User: The target is an OsmC-like protein from Candidatus Methanofastidiosa. Where does this 90-residue minibinder sit on it?

Target: MSKDTLKASVSWQKDMEYLCKDSVGHEILFGASKAFGGTGEYPIPLEGLLATAGACIAVNTQIILRQRGKDYTYFNVEVQGTRKDEYPRIFEKIHAKIKIKGNLEKDEVKEIIQEVITKFCPITVILGLTAELTWDYTMD

Starting binder: SKKFKRAKVIADVEYDEKLGVYILSQVVIDKETGEEVKRGAMVRTIKALVRAFLDHAGLNIKEEEAKELAKRFRHLVKDEGAKHIEFDVN

Co-folded model of the target and the binder:
Amino acid sequence: MSKDTLKASVSWQKDMEYLCKDSVGHEILFGASKAFGGTGEYPIPLEGLLATAGACIAVNTQIILRQRGKDYTYFNVEVQGTRKDEYPRIFEKIHAKIKIKGNLEKDEVKEIIQEVITKFCPITVILGLTAELTWDYTMD
Amino acid sequence: SKKFKRAKVIADVEYDEKLGVYILSQVVIDKETGEEVKRGAMVRTIKALVRAFLDHAGLNIKEEEAKELAKRFRHLVKDEGAKHIEFDVN
């Protein structure tokens, strides 16, 4: 029951720059692309969504590994998406390419990545409801 | 992308009724080298599942062979309810 509500604030700063804060005051800046009149200095929200999907995979993978007394020593995920042509041009396909290293068992990594993306990471689950979500991973 | 001419393809398919999605877990094993490629997908339709299956297989096969493989995979999942599927390709 506790922690049922997550919060974020977004405050316009200047131009097309927006300061976002989480519930405890951590900061993230978003902007608009130059094509839409932004400075190009900060990520656009849609690519922020891809970045948070990647971060969610990394965090949930690490949590599960630590619960088993393990950890990764390297994690990188590249997330890319293609958008539908029709407005509002939501993602049609999203792919996560994962590289993970550590003293980890091959079959365990396969299991954990699958469960994280399909069960434990709310962001990838949400994205998989509207986009074709795919992933691959390597351990070396 | 990696292209295998001779491969063993192992696909596990689940349909999550709560979320309304197919979940694919796939391993492609190169018969020449033993190299394994592991991929997954979460998609809403059988059409998207079949496309993910073919794209993830990374097979270097002719278009007509790919169409036949897709047809067999779709039949097994849609018509027979298969959850574990293995193909030997070439």
């Amino acid at each position: 029951m506790s922690k049922d509500t997550l919060k974020a604030s977004v405050s316009w700063q200047k131009d097309m720059e927006y300061l976002c804060k989480d519930s405890v005051g951590h900061e993230i800046l978003f902007g608009a692309s130059k094509a839409f009149g932004g400075t190009g200095e900060y990520p656009i929200p849609l690519e922020g969504l891809l970045a948070t999907a990647g971060a969610c995979i990394a965090v949930n993978t690490q949590i599960i590994l630590r619960q088993r007394g393990k950890d990764y020593t390297y994690f990188n995920v590249e997330v890319q998406g293609t958008r539908k042509d029709e407005y509002p041009r939501i993602f049609e396909k999203i792919h996560a390419k994962i590289k993970i290293k550590g003293n980890l068992e091959k079959d365990e990594v396969k299991e954990i990545i699958q469960e994280v993306i399909t069960k434990f990471c709310p962001i990838t689950v949400i994205l998989g409801l509207t986009a074709e979500l795919t992933w691959d991973y390597t351990m070396d | 992308s990696k292209k295998f001419k001779r491969a063993k393809v192992i696909a596990d398919v689940e349909y999550d009724e709560k979320l309304g999605v197919y979940i694919l877990s796939q391993v492609v094993i190169d018969k020449e080298t033993g190299e394994e490629v592991k991929r997954g997908a979460m998609v809403r339709t059988i059409k998207a599942l079949v496309r993910a299956f073919l794209d993830h297989a990374g097979l270097n096969i002719k278009e007509e062979e790919a169409k036949e493989l897709a047809k067999r995979f779709r039949h097994l999942v849609k018509d027979e309810g298969a959850k574990h599927i293995e193909f030997d390709v070439n």

Reply: The site combines a target strand and neighboring helices. The binder's third strand pairs with target L133 and W135, while its side chains reach target T118, V125 and L129. All structures and binding effects here are predictions, not experimental results.

User: Binder I23 rests on target T118, and G40 shares a backbone hydrogen bond with target W135. Is I23T+G40I likely to reinforce the interaction?

Reply: No, it likely undermines it severely, leaving no reliable pose. The paired strands may have no room for a side chain at position 40, though I23T could also contribute.

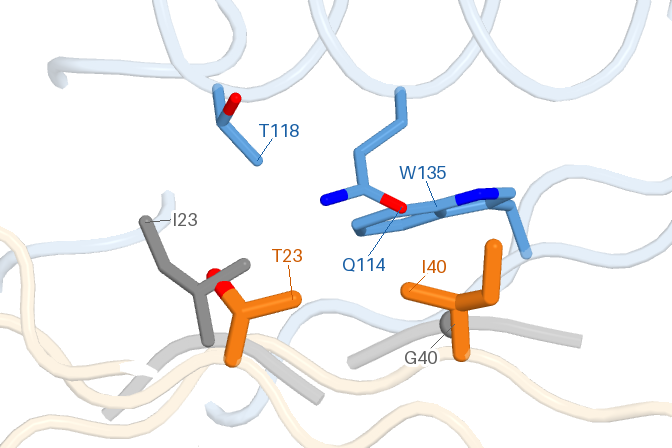
I23T+G40I is shown with old side chains in gray, new ones in orange, and target Q114, T118 and W135 in blue. Throughout, dashed lines are the polar contacts of just the one model drawn; the text goes by what most predictions agree on, which may be fewer bonds.

User: S25 grazes target K110 and Q114, while loop residue R44 touches target L129 and hydrogen-bonds to its backbone. Which way, if any, would S25M+R44P move binding?

Reply: Sharply downward, in the prediction, with no dependable placement. Proline cannot donate arginine's hydrogen bond, and methionine may crowd the target helix.

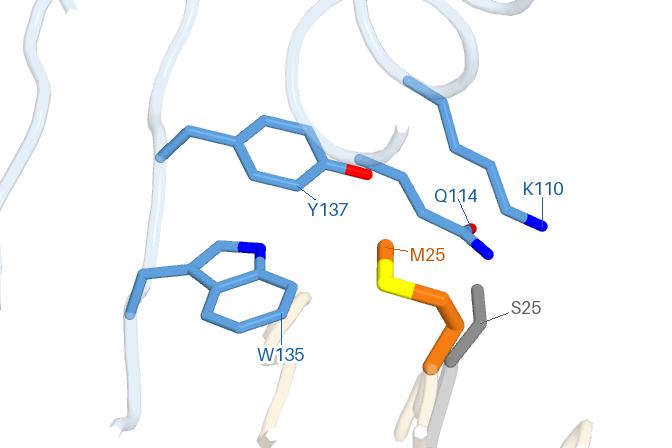
S25M is shown beside target K110, Q114, W135 and Y137.

User: E36 skims target K106, and R39 lies against target D136. Is E36L+R39W predicted to be an improvement?

Reply: No, a step backward. L36 has no lasting contact, and W39 meets target H95. Binder I23 gains target Q114 and R44 gains target T130, so added contacts alone don't ensure progress.

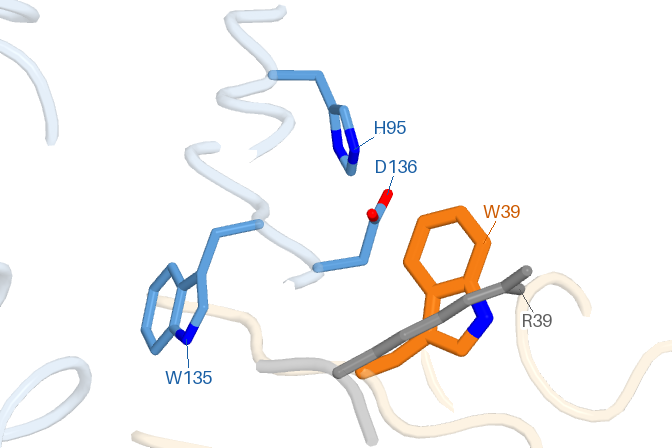
R39W is shown with target H95, W135 and D136.

User: A41 brushes target L133 through W135. R51, in the first helix, forms a salt bridge with target E132 near the like-charged target K93. Would A41W+R51K reinforce the interaction?

Reply: No, predicted binding falls steeply, and no credible pose emerges. Lysine keeps the charge, making tryptophan's bulk the likelier, though unproven, cause.

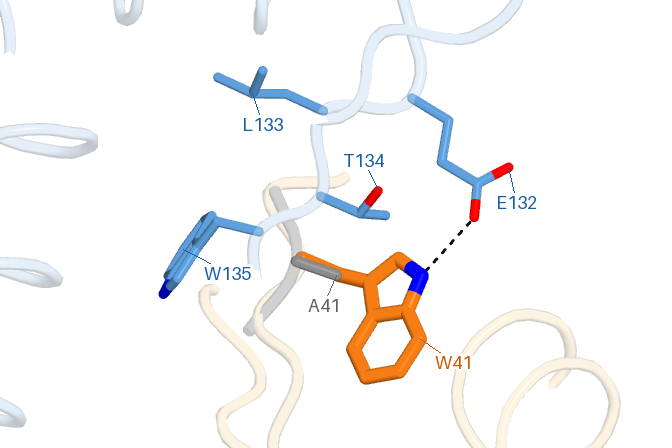
A41W is shown along target E132 through W135.

User: Where would R44W+R51K, changing the partners of target L129 and E132, move binding?

Reply: Far downward, as modelled, without a settled pose. Tryptophan may miss the backbone that arginine reaches, and the shorter lysine may bridge less well.

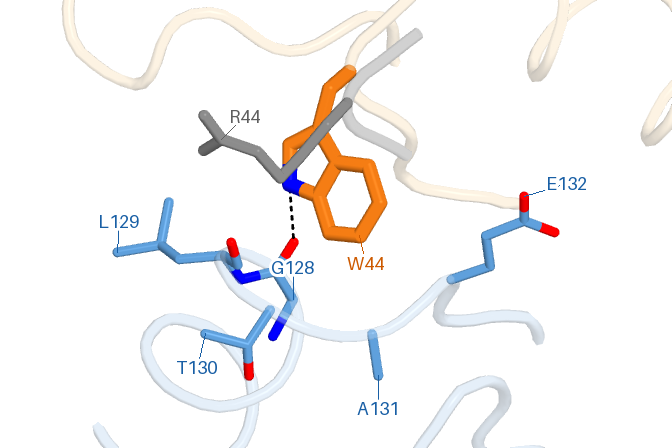
R44W is shown near target G128 through E132.

User: A41 lightly touches the target strand, and V43 leans on target E132. Is A41E+V43Q predicted to beat the best design so far?

Reply: No, it is a large step backward, with uncertain placement. Glutamate may repel target E132, and losing strand-favoring valine may loosen the pairing.

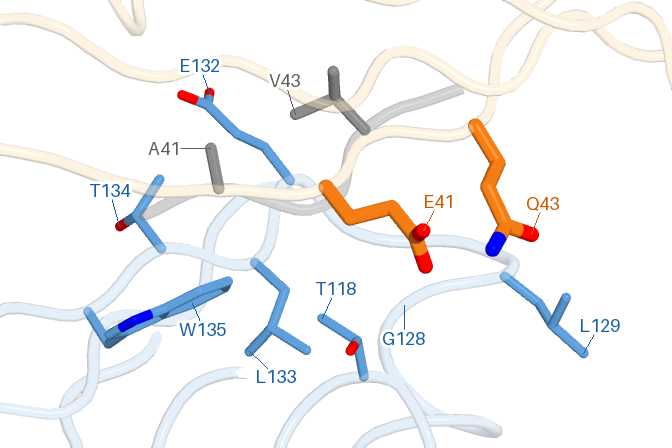
A41E+V43Q is shown with target residues including E132 through W135.

User: R39 contacts target D136, and G40 pairs with target W135. Is R39Q+G40K likely to strengthen the interaction?

Reply: No, it likely weakens it greatly. No trustworthy pose remains, again consistent with position 40 lacking room, although neither mutation is tested alone.

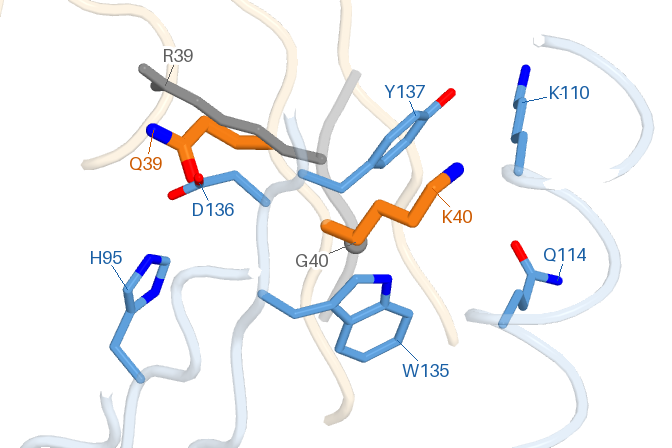
R39Q+G40K is shown with target residues including W135, D136 and Y137.

User: Loop residue L19 touches target V125 and L129. M42 nestles among target T118, V125, G128 and W135, pairing its backbone with target L133. Which way would L19A+M42W shift binding?

Reply: Steeply downward in the model, with no convincing pose. Alanine probably gives up hydrophobic packing, while tryptophan may overfill methionine's pocket.

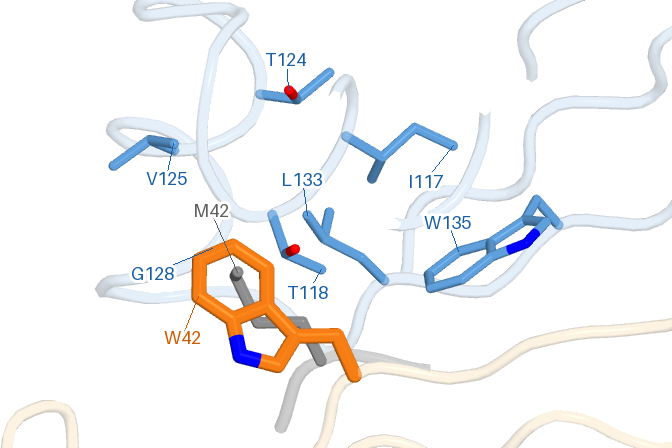
M42W is shown among target residues including T118, V125 and W135.

User: V28, in the second strand, has no stable target contact, and K38 rests on target Y137. Is V28I+K38N predicted to improve the design?

Reply: Yes, an improvement, and both mutations carry forward. N38 still touches target Y137, and I28 makes no lasting contact. Removing a positive charge near target K106 and K110 may help, but the contacts don't establish that.

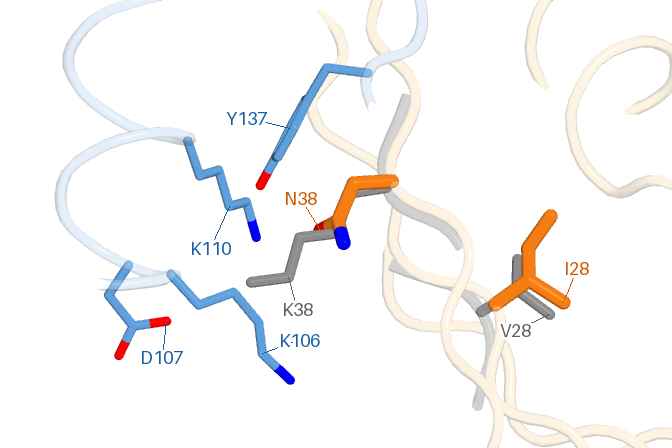
V28I+K38N is shown with target K106, D107, K110 and Y137.

User: E36 now forms a salt bridge with target K106, and A41 still skims the target strand. Would E36Q+A41L reinforce the interaction?

Reply: No, it is expected to undermine it badly. Q36 only grazes target K106, L41 meets target T134, and binder S25 loses a hydrogen bond to target Q114. Lost charge and added bulk may both matter.

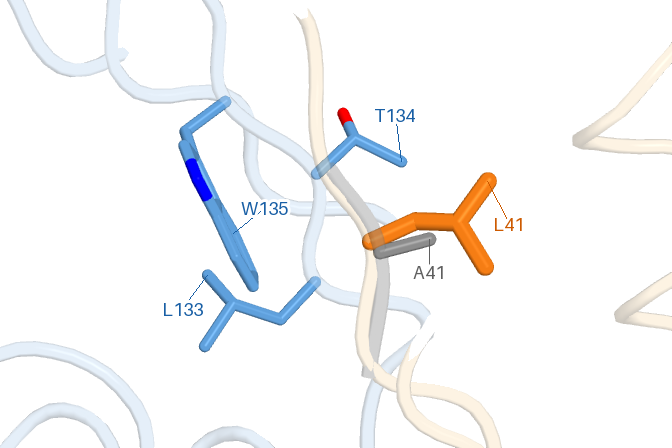
A41L is shown beside target L133, T134 and W135.

User: I23 now touches target Q114 and T118, and G40 pairs with target W135. Where would I23H+G40H take binding?

Reply: Far downward, by prediction, with no clear pose. Both rings may crowd the interface, in keeping with the earlier glycine replacements.

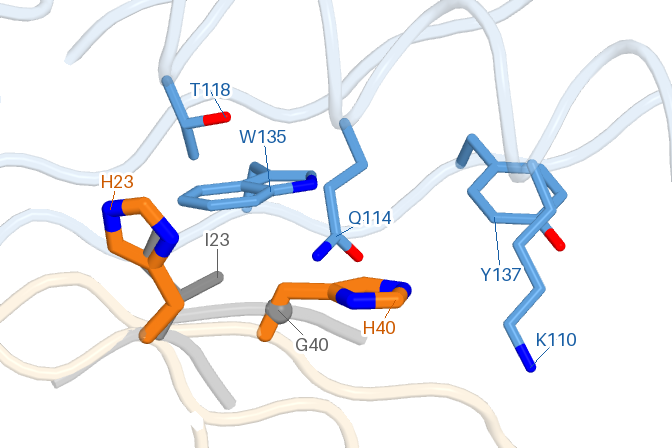
I23H+G40H is shown with target residues including Q114, T118 and W135.

User: E36 bridges to target K106, and R44 holds target L129. Is E36W+R44A predicted to be better?

Reply: No, much worse, and its placement is unreliable. Losing the salt bridge and the hydrogen bond together probably loosens both ends of the binder strand.

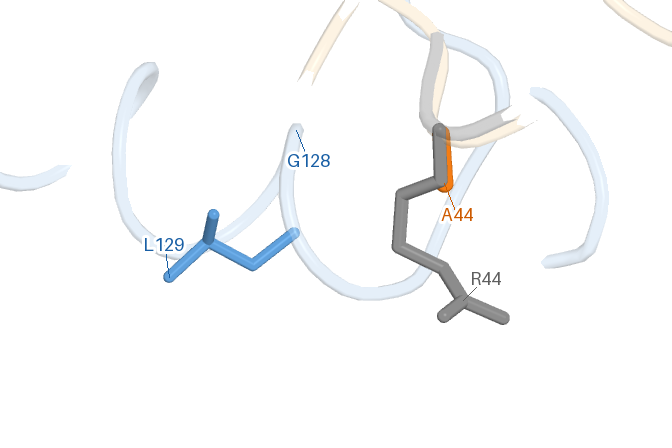
R44A is laid onto the earlier design's pose beside target G128 and L129.

User: N38 touches target Y137, while M42 sits against target T118, V125, L133 and W135. Is N38D+M42F likely to reinforce the interaction?

Reply: No, it likely undermines it heavily, leaving no firm pose. A rigid ring may not fit where flexible methionine does, though aspartate's share is unknown.

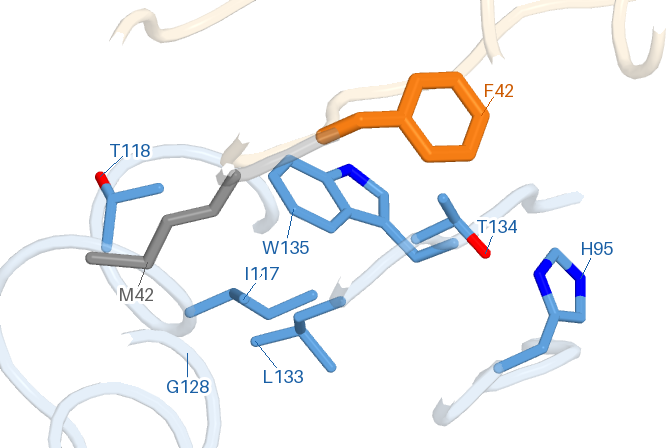
M42F is laid onto the earlier design's pose near target T118, L133 and W135.

User: M42 fills that pocket, and R51 bridges to target E132. In what direction would M42R+R51Y move binding?

Reply: Strongly downward, as computed, with the pose unresolved. Burying arginine's charge in a largely nonpolar pocket is probably costly, and tyrosine cannot keep the salt bridge.

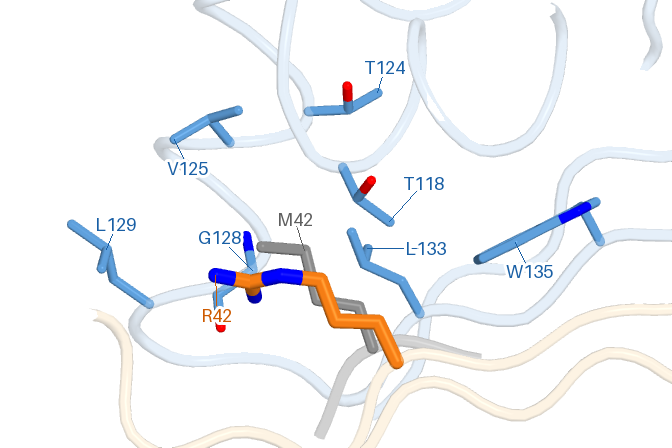
M42R is shown among target residues including V125, L133 and W135.

User: E36K+R51L replaces the salt-bridge partners of target K106 and E132. Is it predicted to be an improvement?

Reply: No, a step backward. Neither new residue keeps a stable target contact, suggesting that at least one of these charge pairs matters.

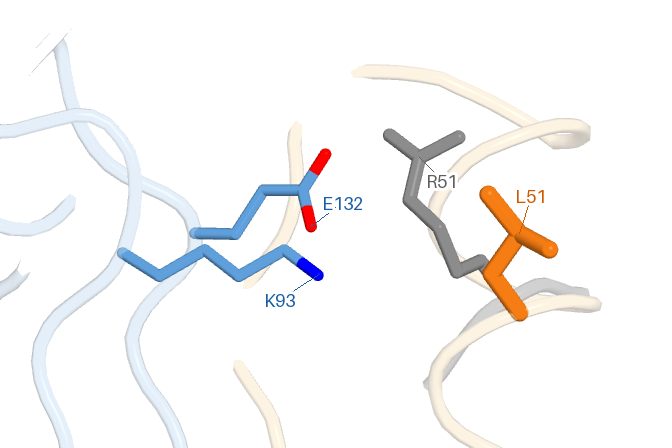
R51L is shown with target K93 and E132.

User: Neither V37 in the third strand nor L54 in the first helix consistently touches the target. Would V37K+L54F reinforce the interaction?

Reply: Yes, it likely does, giving a new best design so far. Neither replacement gains a steady contact. An effect on the binder's own fold is possible, but the contacts offer no explanation.

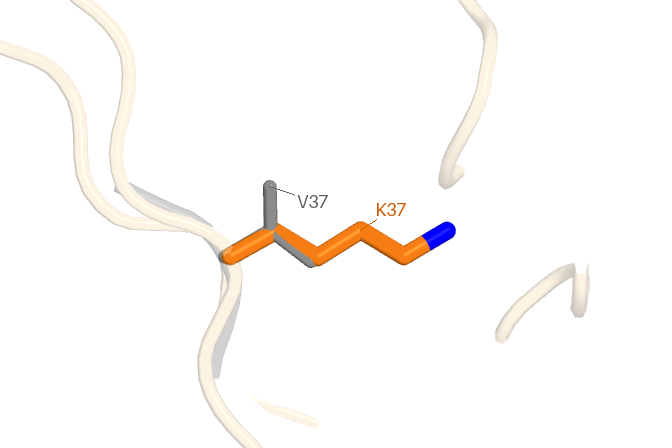
V37K is shown with no target residue close enough to draw.

User: L24 brushes target Q114 and W135, and helix residue A48 rests on target E132. Which way would L24V+A48L move binding?

Reply: The prediction drops sharply. V24 only grazes target Q114, and L48 only grazes target E132. Binder L19 loses target L129, and although R51 gains a salt bridge to target E92, binder D55 approaches the like-charged target E132. Leucine's bulk may displace the helix.

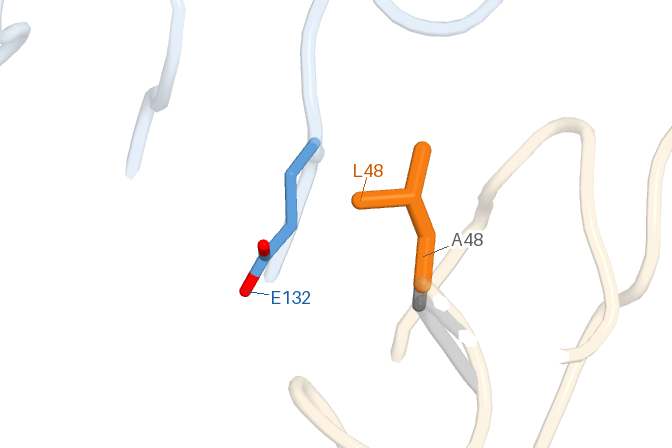
A48L is shown beside target E132.

User: Q26 in the second strand and L59 in the first helix lack stable target contacts. Is Q26S+L59A predicted to improve on the best design so far?

Reply: Yes, and both mutations are kept. Neither contacts the target steadily, but binder S25 switches its hydrogen bond from target Q114 to target K110, suggesting an indirect adjustment.

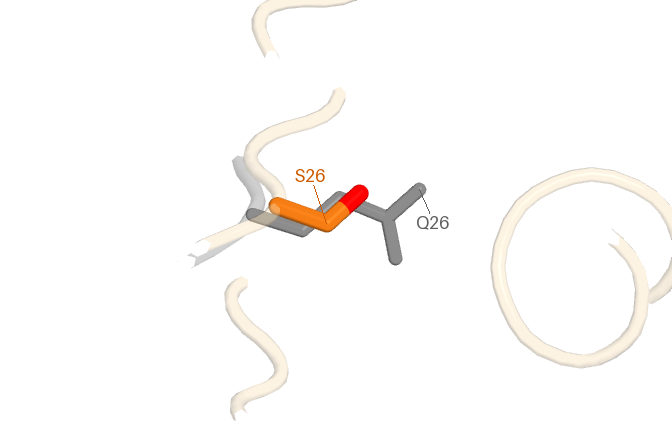
Q26S is shown with no target residue in drawing range.

User: Helix residue G58 and loop residue K62 also lack lasting target contacts. Is G58K+K62S likely to reinforce the interaction?

Reply: Yes, it likely does, and both carry forward. They remain off the interface, but binder E36 now lies against target K106, and N38 hydrogen-bonds to the backbone of target Y137. Replacing glycine may steady the helix, though this round cannot separate the two mutations.

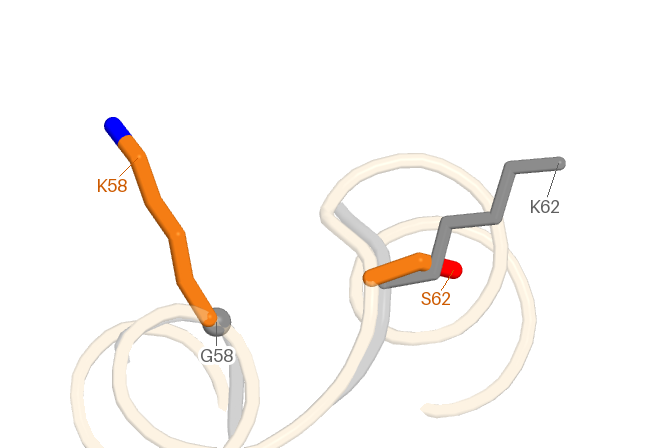
G58K+K62S is shown with no target residue near enough to draw.

User: Which design is best overall?

Reply: The one carrying Q26S+V28I+V37K+K38N+L54F+G58K+L59A+K62S is predicted to be far better than the start, with a confidently modelled interface.

Its sequence: SKKFKRAKVIADVEYDEKLGVYILSSVIIDKETGEEKNRGAMVRTIKALVRAFFDHAKANISEEEAKELAKRFRHLVKDEGAKHIEFDVN

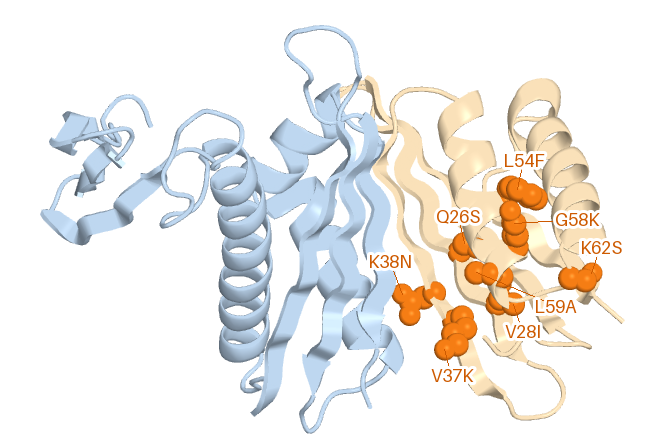
The whole final complex shows the target in pale blue, the binder in pale orange, and side chains changed from the start as orange spheres.

User: What does this target want from a binder?

Reply: The predictions favor a binder strand paired with target W135 and L133 through G40 and M42. That suggests glycine at position 40, a small alanine at 41, and flexible, nonpolar methionine at 42. Binder L19 and I23 add hydrophobic packing against the target helices, while V43 and the small A48 sit against target E132.

Around that core, they favor binder E36 and R51 opposite the complementary charges of target K106 and E132, R44 reaching the backbone of target L129, and neutral N38 beside target Y137.

They disfavor added bulk at binder positions 40 to 42 or 48, charge in the methionine pocket, and removal of the polar anchors, although paired mutations leave individual blame uncertain. Every retained mutation except K38N lacks a steady target contact, so the predictions favor preserving the core and varying the scaffold behind it.